The target was a GNAT family acetyltransferase from Butyrivibrio.

Target sequence: MDDNIQDVRPIQKHTFFNFNHYNYGEAFFGSYKGMRYRLARDPLANVIFIPVDQRGEAKLVATVWPEPYAYGQTDPSKMTSCEFEFSEDGFDQAVSWFNDQYEQRIDEWNSDHSVLD

Starting minibinder sequence: MKSMEEYAEELEKIKDAEELLKRIREVLIEKARLSGKDTAPVDDMVAFLMGQYEKIKEGKKKGEEGTDEMFERLLEFAVIMFKSHWEYYSQ

This is the structural model for those sequences.
Amino acid sequence: MDDNIQDVRPIQKHTFFNFNHYNYGEAFFGSYKGMRYRLARDPLANVIFIPVDQRGEAKLVATVWPEPYAYGQTDPSKMTSCEFEFSEDGFDQAVSWFNDQYEQRIDEWNSDHSVLD
Amino acid sequence: MKSMEEYAEELEKIKDAEELLKRIREVLIEKARLSGKDTAPVDDMVAFLMGQYEKIKEGKKKGEEGTDEMFERLLEFAVIMFKSHWEYYSQ
Repeated sequence: MDDNIQDVRPIQKHTFFNFNHYNYGEAFFGSYKGMRYRLARDPLANVIFIPVDQRGEAKLVATVWPEPYAYGQTDPSKMTSCEFEFSEDGFDQAVSWFNDQYEQRIDEWNSDHSVLD
Repeated sequence: MKSMEEYAEELEKIKDAEELLKRIREVLIEKARLSGKDTAPVDDMVAFLMGQYEKIKEGKKKGEEGTDEMFERLLEFAVIMFKSHWEYYSQ
């Protein structure tokens, strides 16, 4: 049976909104069943101080890490990051990457987590 | 709880960045708890915005131009991030 597995991913694309959300310099922080994550423009140094059309070159940086600590309190050695092009295509790739990280490392995220089918 | 729009209207009237971020945190923490979701993303978002506010304050102390406009942009951006996280916690 060829079910379309791309229609059913653990973390849906709309959870990250859309690329334009990040084009306006937002960083988004969330979590999914033990996996905490961040998607953000890099660099952030000029994000809200200059007009969008003058902010220069950037990347989308996706980062994941396990509970229980927040982004700023987690040992960097426990963080995994990947850079993507700052574009619609890069955004789609980042969403896919978050799902890959969840699915491929599910034992790490599900330590004390409730079992889900 | 009130609607997101009602909270956003309240938040748009707050012109002090620290007061605004404190109120945003209060509302989103309650929303996250009612939804049974991890509250850590709220504190991460507030820390991010507080960091931007501190940069603007340092620039103002140095006499840099445009800091009042930067404060206005920060306040607008904070409400946008409030709405984004409200939507996240409503999923």

All structures and binding effects described here were predicted by computation, and none was measured experimentally.

## Design 1: S84I+H85Y

The paired replacement S84I+H85Y, in binder helix 4, gave a better predicted binder than the starting sequence and became the incumbent, the design on which further changes were made. Position 84 still lay against target F17, and position 85 still touched target F28 and hydrogen-bonded to the F29 backbone. Larger nonpolar surfaces may have suited these aromatic partners, although neither replacement could be credited alone. Nearby, binder M81 reached target H21, while binder E87 left F17.

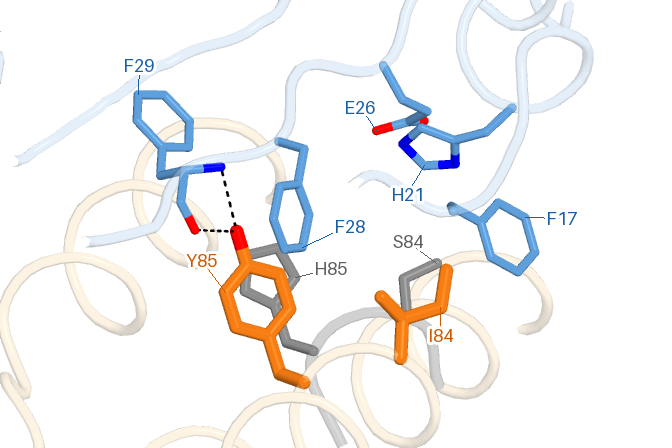
S84I+H85Y near target F17, F28 and F29, with old side chains in gray, new ones in orange and target residues in blue. In every panel, a dashed line is a polar contact in that particular model; the text follows the consensus of the predictions, so the two can differ.

## Design 2: M45I+M81L

With M45I+M81L, the modelled interaction became weaker, and the incumbent stood. Position 45, in helix 3, only grazed target F29 with either side chain. In helix 4, leucine gave up the contact M81 had made with target H21 and scarcely reached target E26, which also lost touch with binder F48. These losses may have outweighed the return of binder E87 to target F17.

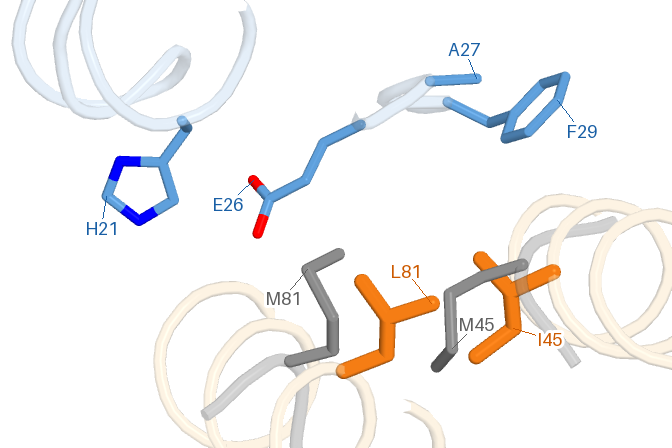
M45I+M81L with target H21, E26, A27 and F29.

## Design 3: P41V

P41V produced a much poorer predicted binder and was discarded. The proline, in helix 3, had rested on target F29 and G30, whereas the valine design could not be placed reliably. Proline's compact ring may fit especially closely against the backbone that a glycine leaves exposed.

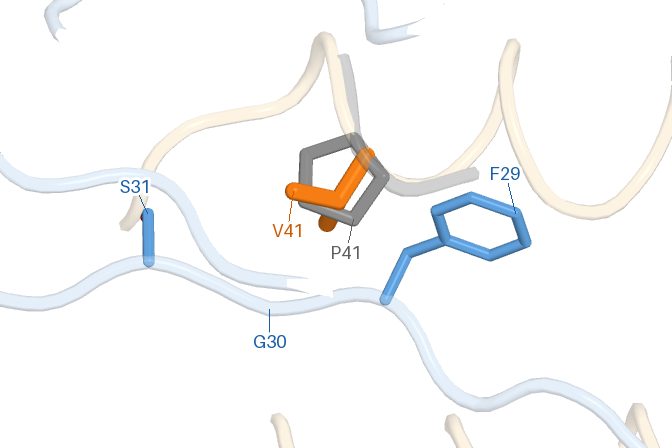
P41V beside target F29, G30 and S31.

## Design 4: M70N

The helix 4 replacement M70N weakened the modelled interaction and was not kept. Both side chains touched target F49, so the difference probably lay in the character of the contact: a short polar amide offers a phenyl ring less hydrophobic surface than methionine does.

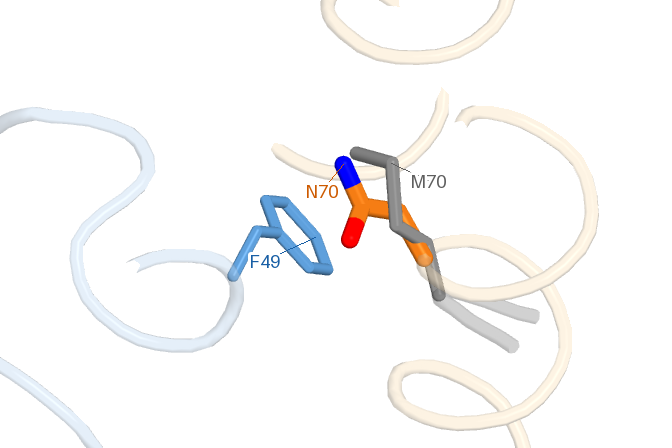
M70N next to target F49.

## Design 5: E64V

E64V yielded a better predicted binder and became the incumbent. Neither glutamate nor valine at this loop position made a consistent contact with the target, so direct contacts did not explain the gain. Elsewhere, binder E87 and Q91 came against target F17 and H14, respectively, and binder F48 parted from target E26.

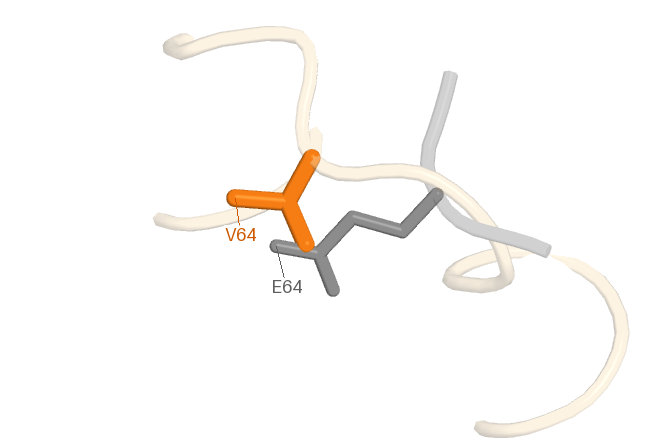
E64V, with no target residue near enough to be drawn.

## Design 6: A40D

The modelled interaction became much weaker with A40D, which was rejected. Alanine in helix 3 had packed against target R36, and aspartate kept that contact and added a salt bridge, while binder E87 lost target F17. The contacts did not account for so large a decline. Binder D38 had already paired with R36 in the starting design, and a second carboxylate may have cost more in repulsion and lost hydration than it returned.

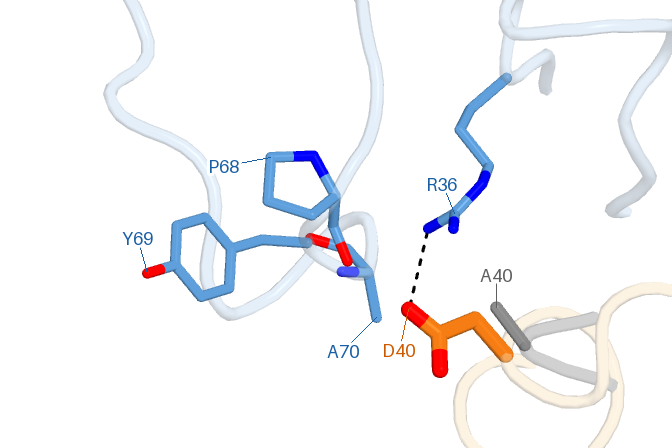
A40D with target R36, P68, Y69 and A70.

## Design 7: Q52R+K55Q+M81R+Y85F

Combining Q52R+K55Q+M81R+Y85F gave a far poorer predicted binder, and none of the four was retained. In the incumbent, binder Q52 hydrogen-bonded to target N46, binder K55 brushed the same residue, and binder M81 touched target H21. Binder Y85 engaged target F28 and the F29 backbone. No dependable binding geometry emerged after these changes to helices 3 and 4, and the damage could not be traced to any one of them.

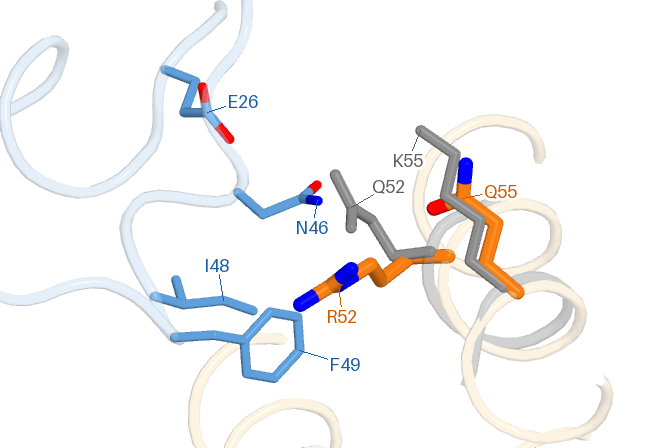
Q52R and K55Q near target E26, N46, I48 and F49, with the variant laid onto the incumbent's pose.

## Design 8: R73M

R73M sharply weakened the modelled interaction, leaving the incumbent in place. The helix 4 arginine had lain against target F49, but the methionine design had no well-defined position on the target. Arginine can meet an aromatic ring with its flat, charged end and can donate hydrogen bonds, and losing either ability may have mattered.

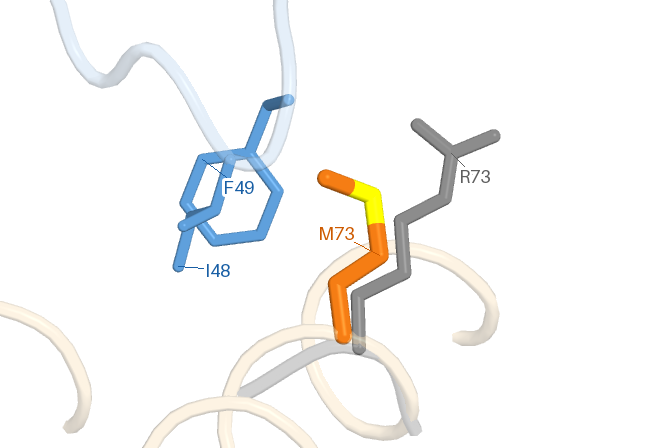
R73M superimposed on the incumbent's pose, beside target I48 and F49.

## Design 9: Y85S+Y88W

A much poorer predicted binder resulted from Y85S+Y88W, and it was set aside. Both helix 4 tyrosines had touched target F28, with Y88 also reaching target T15, and they had hydrogen-bonded to the target backbone at F29 and S31, respectively. The new complex was too uncertain to interpret. Serine may have left a gap, or tryptophan may have crowded the strand.

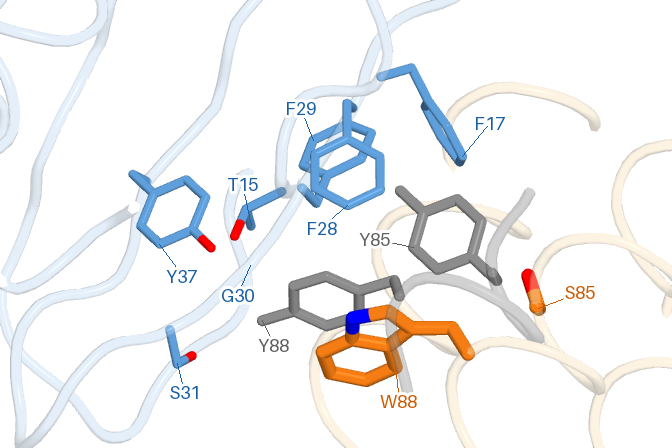
Y85S+Y88W with target T15, F17 and F28 through S31.

## Design 10: D44L

D44L made the modelled interaction far weaker and was dropped. In helix 3, aspartate had sat against target F29 and hydrogen-bonded to the backbone of target Y71. With leucine, no trustworthy arrangement was found. Its side chain cannot form that bond, which suggested that the polar link helped to position the helix.

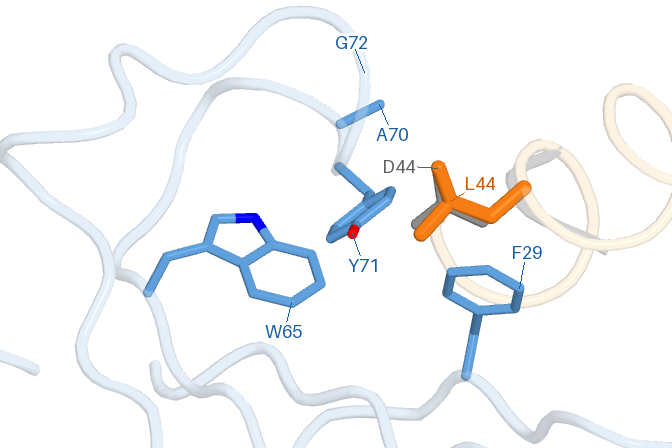
D44L laid onto the incumbent's pose, near target F29, W65, A70 and Y71.

## Design 11: E87M

Predicted binding was essentially unchanged by E87M, so the incumbent kept its glutamate. Either side chain extended from helix 4 to target F17. This contact apparently neither required a charge nor benefited from a more hydrophobic partner.

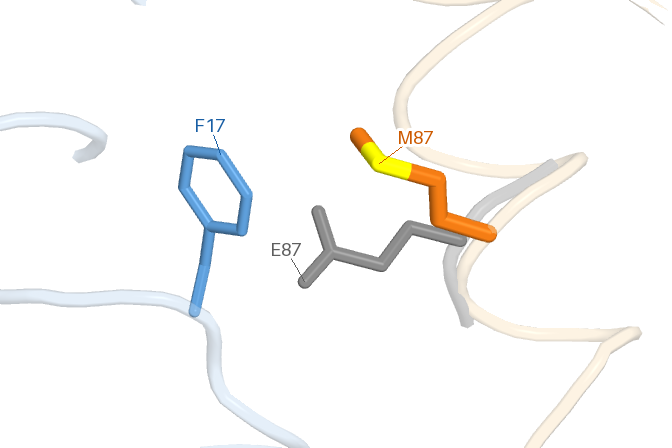
E87M beside target F17.

## Design 12: M70L+Y85Q

M70L+Y85Q was a much poorer predicted binder and was not carried forward. Leucine kept the contact with target F49 and added target I48. Glutamine preserved the hydrogen bond to the target F29 backbone but no longer packed against F28, and binder F77 lost target G25. Removal of the aromatic ring at position 85 was the likelier cause, although the replacements were not tested separately.

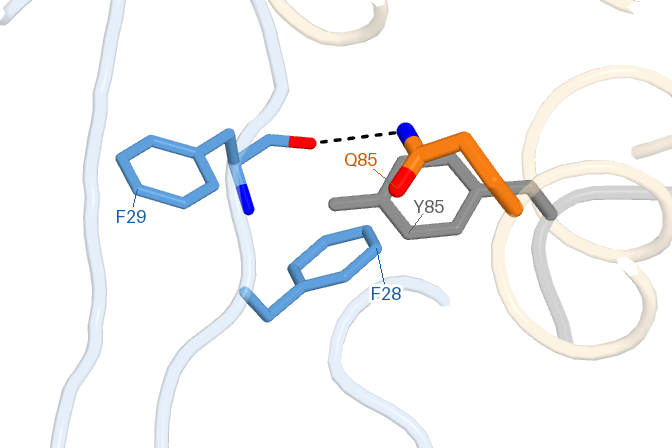
Y85Q with target F28 and F29.

## Design 13: A40W+P41I+Q52H+L74T

Under A40W+P41I+Q52H+L74T, the modelled interaction grew far weaker, and the incumbent remained. Binder A40 had touched target R36, and binder P41 had covered target F29 and G30. Binder Q52 had bonded to target N46, while binder L74 only skimmed target I48. The variant could not be positioned with confidence. Extra bulk at 40 and 41 was a plausible cause, given the results of A40D and P41V, but was not isolated.

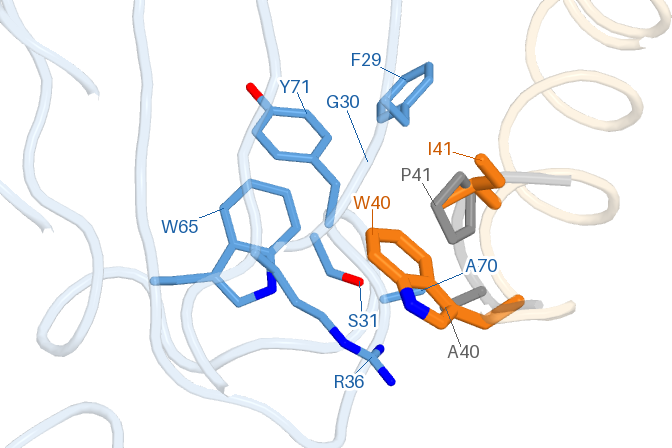
A40W and P41I among target F29, G30, S31, R36 and W65.

## Design 14: M81N

M81N strengthened the modelled interaction and gave a new incumbent. Methionine had leaned on target H21, whereas asparagine hydrogen-bonded to target E26. The surroundings shifted too: binder F48 regained E26, binder Q52 bonded to the target G25 backbone, and binder F77 moved from G25 to target Y24. Binder E87 and Q91 lost their packing with target F17 and H14. A short hydrogen-bond donor probably suited the acidic E26 better than a hydrophobic chain did.

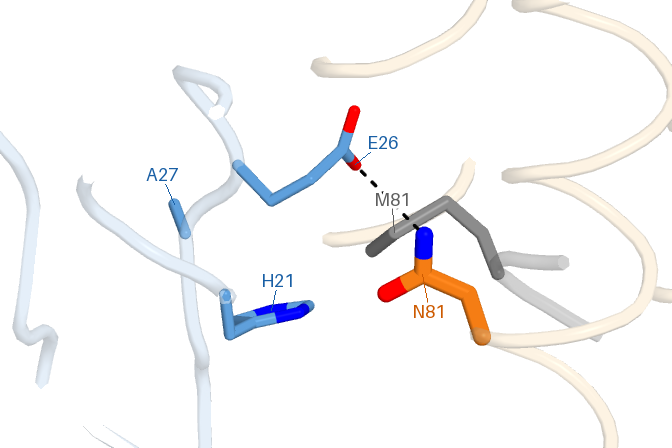
M81N near target H21, E26 and A27.

## Design 15: Q52R

Q52R alone left the modelled interaction about as strong as before and was not adopted. Arginine maintained the hydrogen bond from helix 3 to the target G25 backbone, adding a salt bridge to target E26 and packing with target I48. The cost of ordering and desolvating a long, charged side chain may have offset these additions.

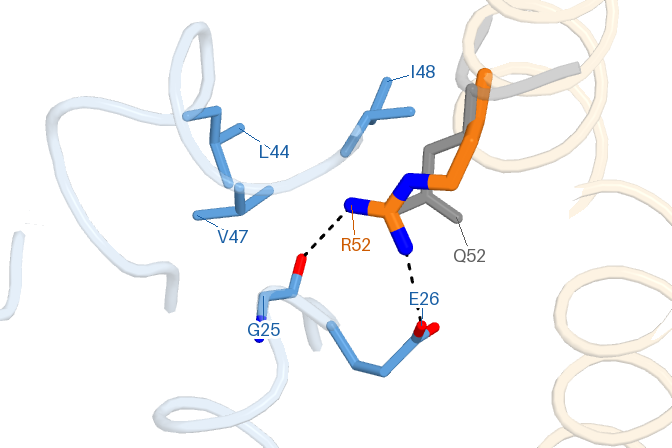
Q52R with target G25, E26 and I48.

## Design 16: M70I

M70I made a better predicted binder and was carried forward. Isoleucine touched target I48 and F49, as methionine by then did, and binder Q52 gained a contact with I48. A branched, less flexible side chain may have fitted this hydrophobic patch more snugly, a reading consistent with the poorer result for polar asparagine.

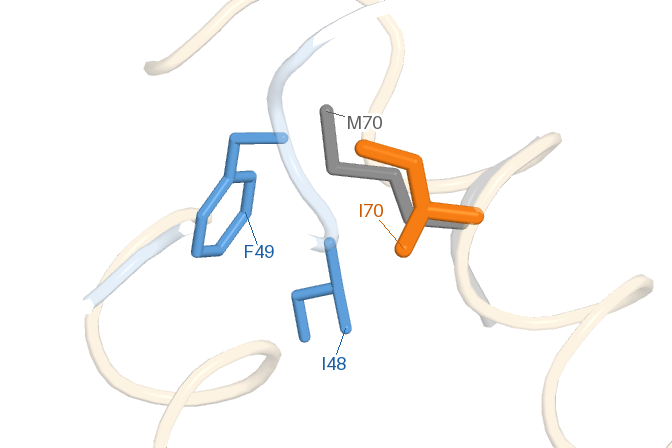
M70I against target I48 and F49.

## Design 17: V64A

V64A made no appreciable difference to predicted binding, and valine stayed. By this stage the loop valine had come to rest on target F49, which alanine hardly reached. That contact therefore seemed to contribute little, and the earlier gain from E64V may have owed more to removing glutamate than to adding valine.

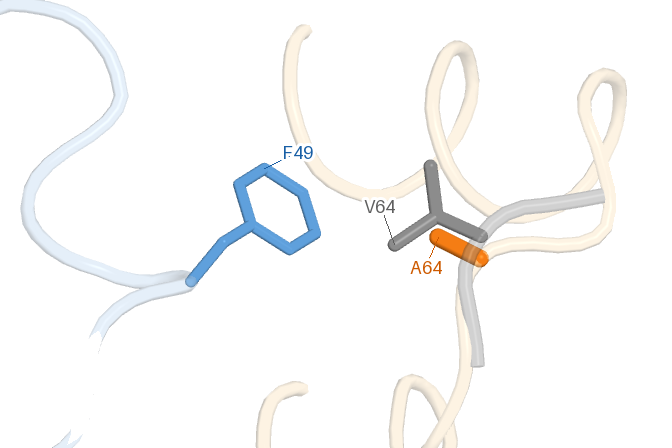
V64A near target F49.

## Design 18: K55E

The charge reversal K55E weakened the modelled interaction and was rejected. The helix 3 lysine had lightly touched target N46, I48 and F49, while glutamate grazed only N46. Binder I56, R73 and F77 gained packing on the target's I48 and F49 patch, but binder Q52 lost its bond to target G25, and binder P41 and V64 lost target S31 and F49, respectively. The new charge may have acted indirectly, by shifting how the binder sat.

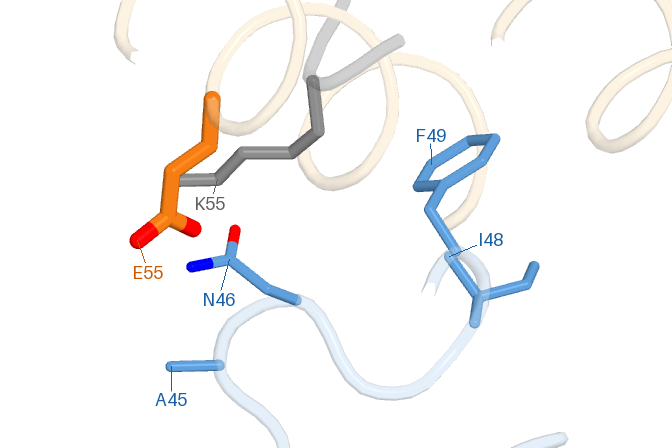
K55E beside target A45, N46, I48 and F49.

## Design 19: S35E+Q52R+E65P+D68Q

S35E+Q52R+E65P+D68Q gave a better predicted binder and displaced the incumbent. Arginine retained glutamine's contacts with target G25 and I48 and added a salt bridge to target E26. Binder positions 35 in helix 2, 65 in a loop and 68 in helix 4 had no persistent target contact before or after. Since Q52R had been neutral in an earlier background, the other replacements may have helped, perhaps by stiffening the loop or redistributing charge, but the contacts could not establish this.

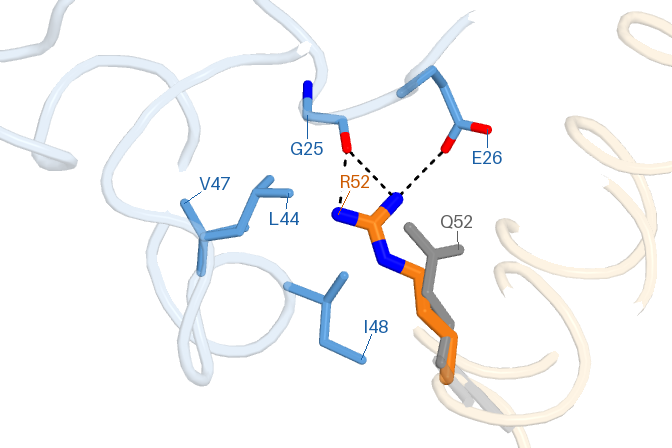
Q52R among target G25, E26, L44, V47 and I48.

## What the predictions favored

Design 19 was the best overall and a far better predicted binder than the starting sequence. It carried S35E+Q52R+E64V+E65P+D68Q+M70I+M81N+S84I+H85Y.

Final sequence: MKSMEEYAEELEKIKDAEELLKRIREVLIEKARLEGKDTAPVDDMVAFLMGRYEKIKEGKKKGVPGTQEIFERLLEFAVINFKIYWEYYSQ

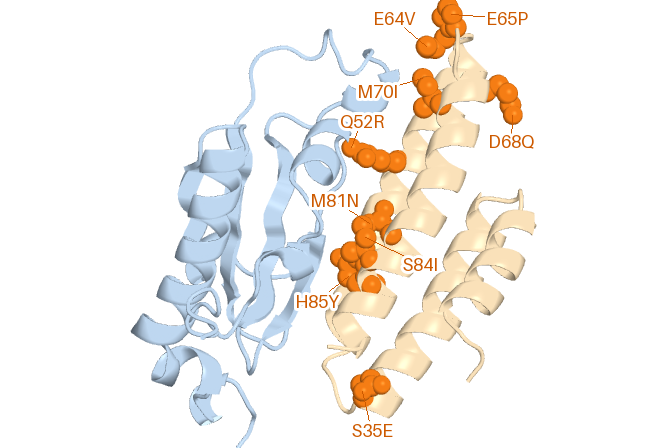
The whole final complex, with the target in pale blue, the binder in pale orange and side chains that differ from the start as orange spheres.

In this confidently modelled complex, binder helices 3 and 4 carried most of the interface. Around the target strand from F28 to S31, the predictions favored a binder with compact A40 and P41, and with Y85 and Y88 combining aromatic packing and hydrogen bonds to the target backbone. They also favored D44, which bonded to the backbone of target Y71. Binder D38, F48, F77 and I84 supplied further contacts, although their individual contributions were not tested.

Near target E26, the preferred binder offered a short polar side chain at 81 and accepted glutamine or arginine at 52. Toward target I48 and F49, the predictions favored hydrophobic isoleucine at 70 and retention of arginine at 73. They disfavored acidic residues at binder positions 40, 55 and 64, valine at 41, leucine at 44 and asparagine at 70, as well as every combination that removed Y85. An added salt bridge was not by itself enough to strengthen the modelled interaction.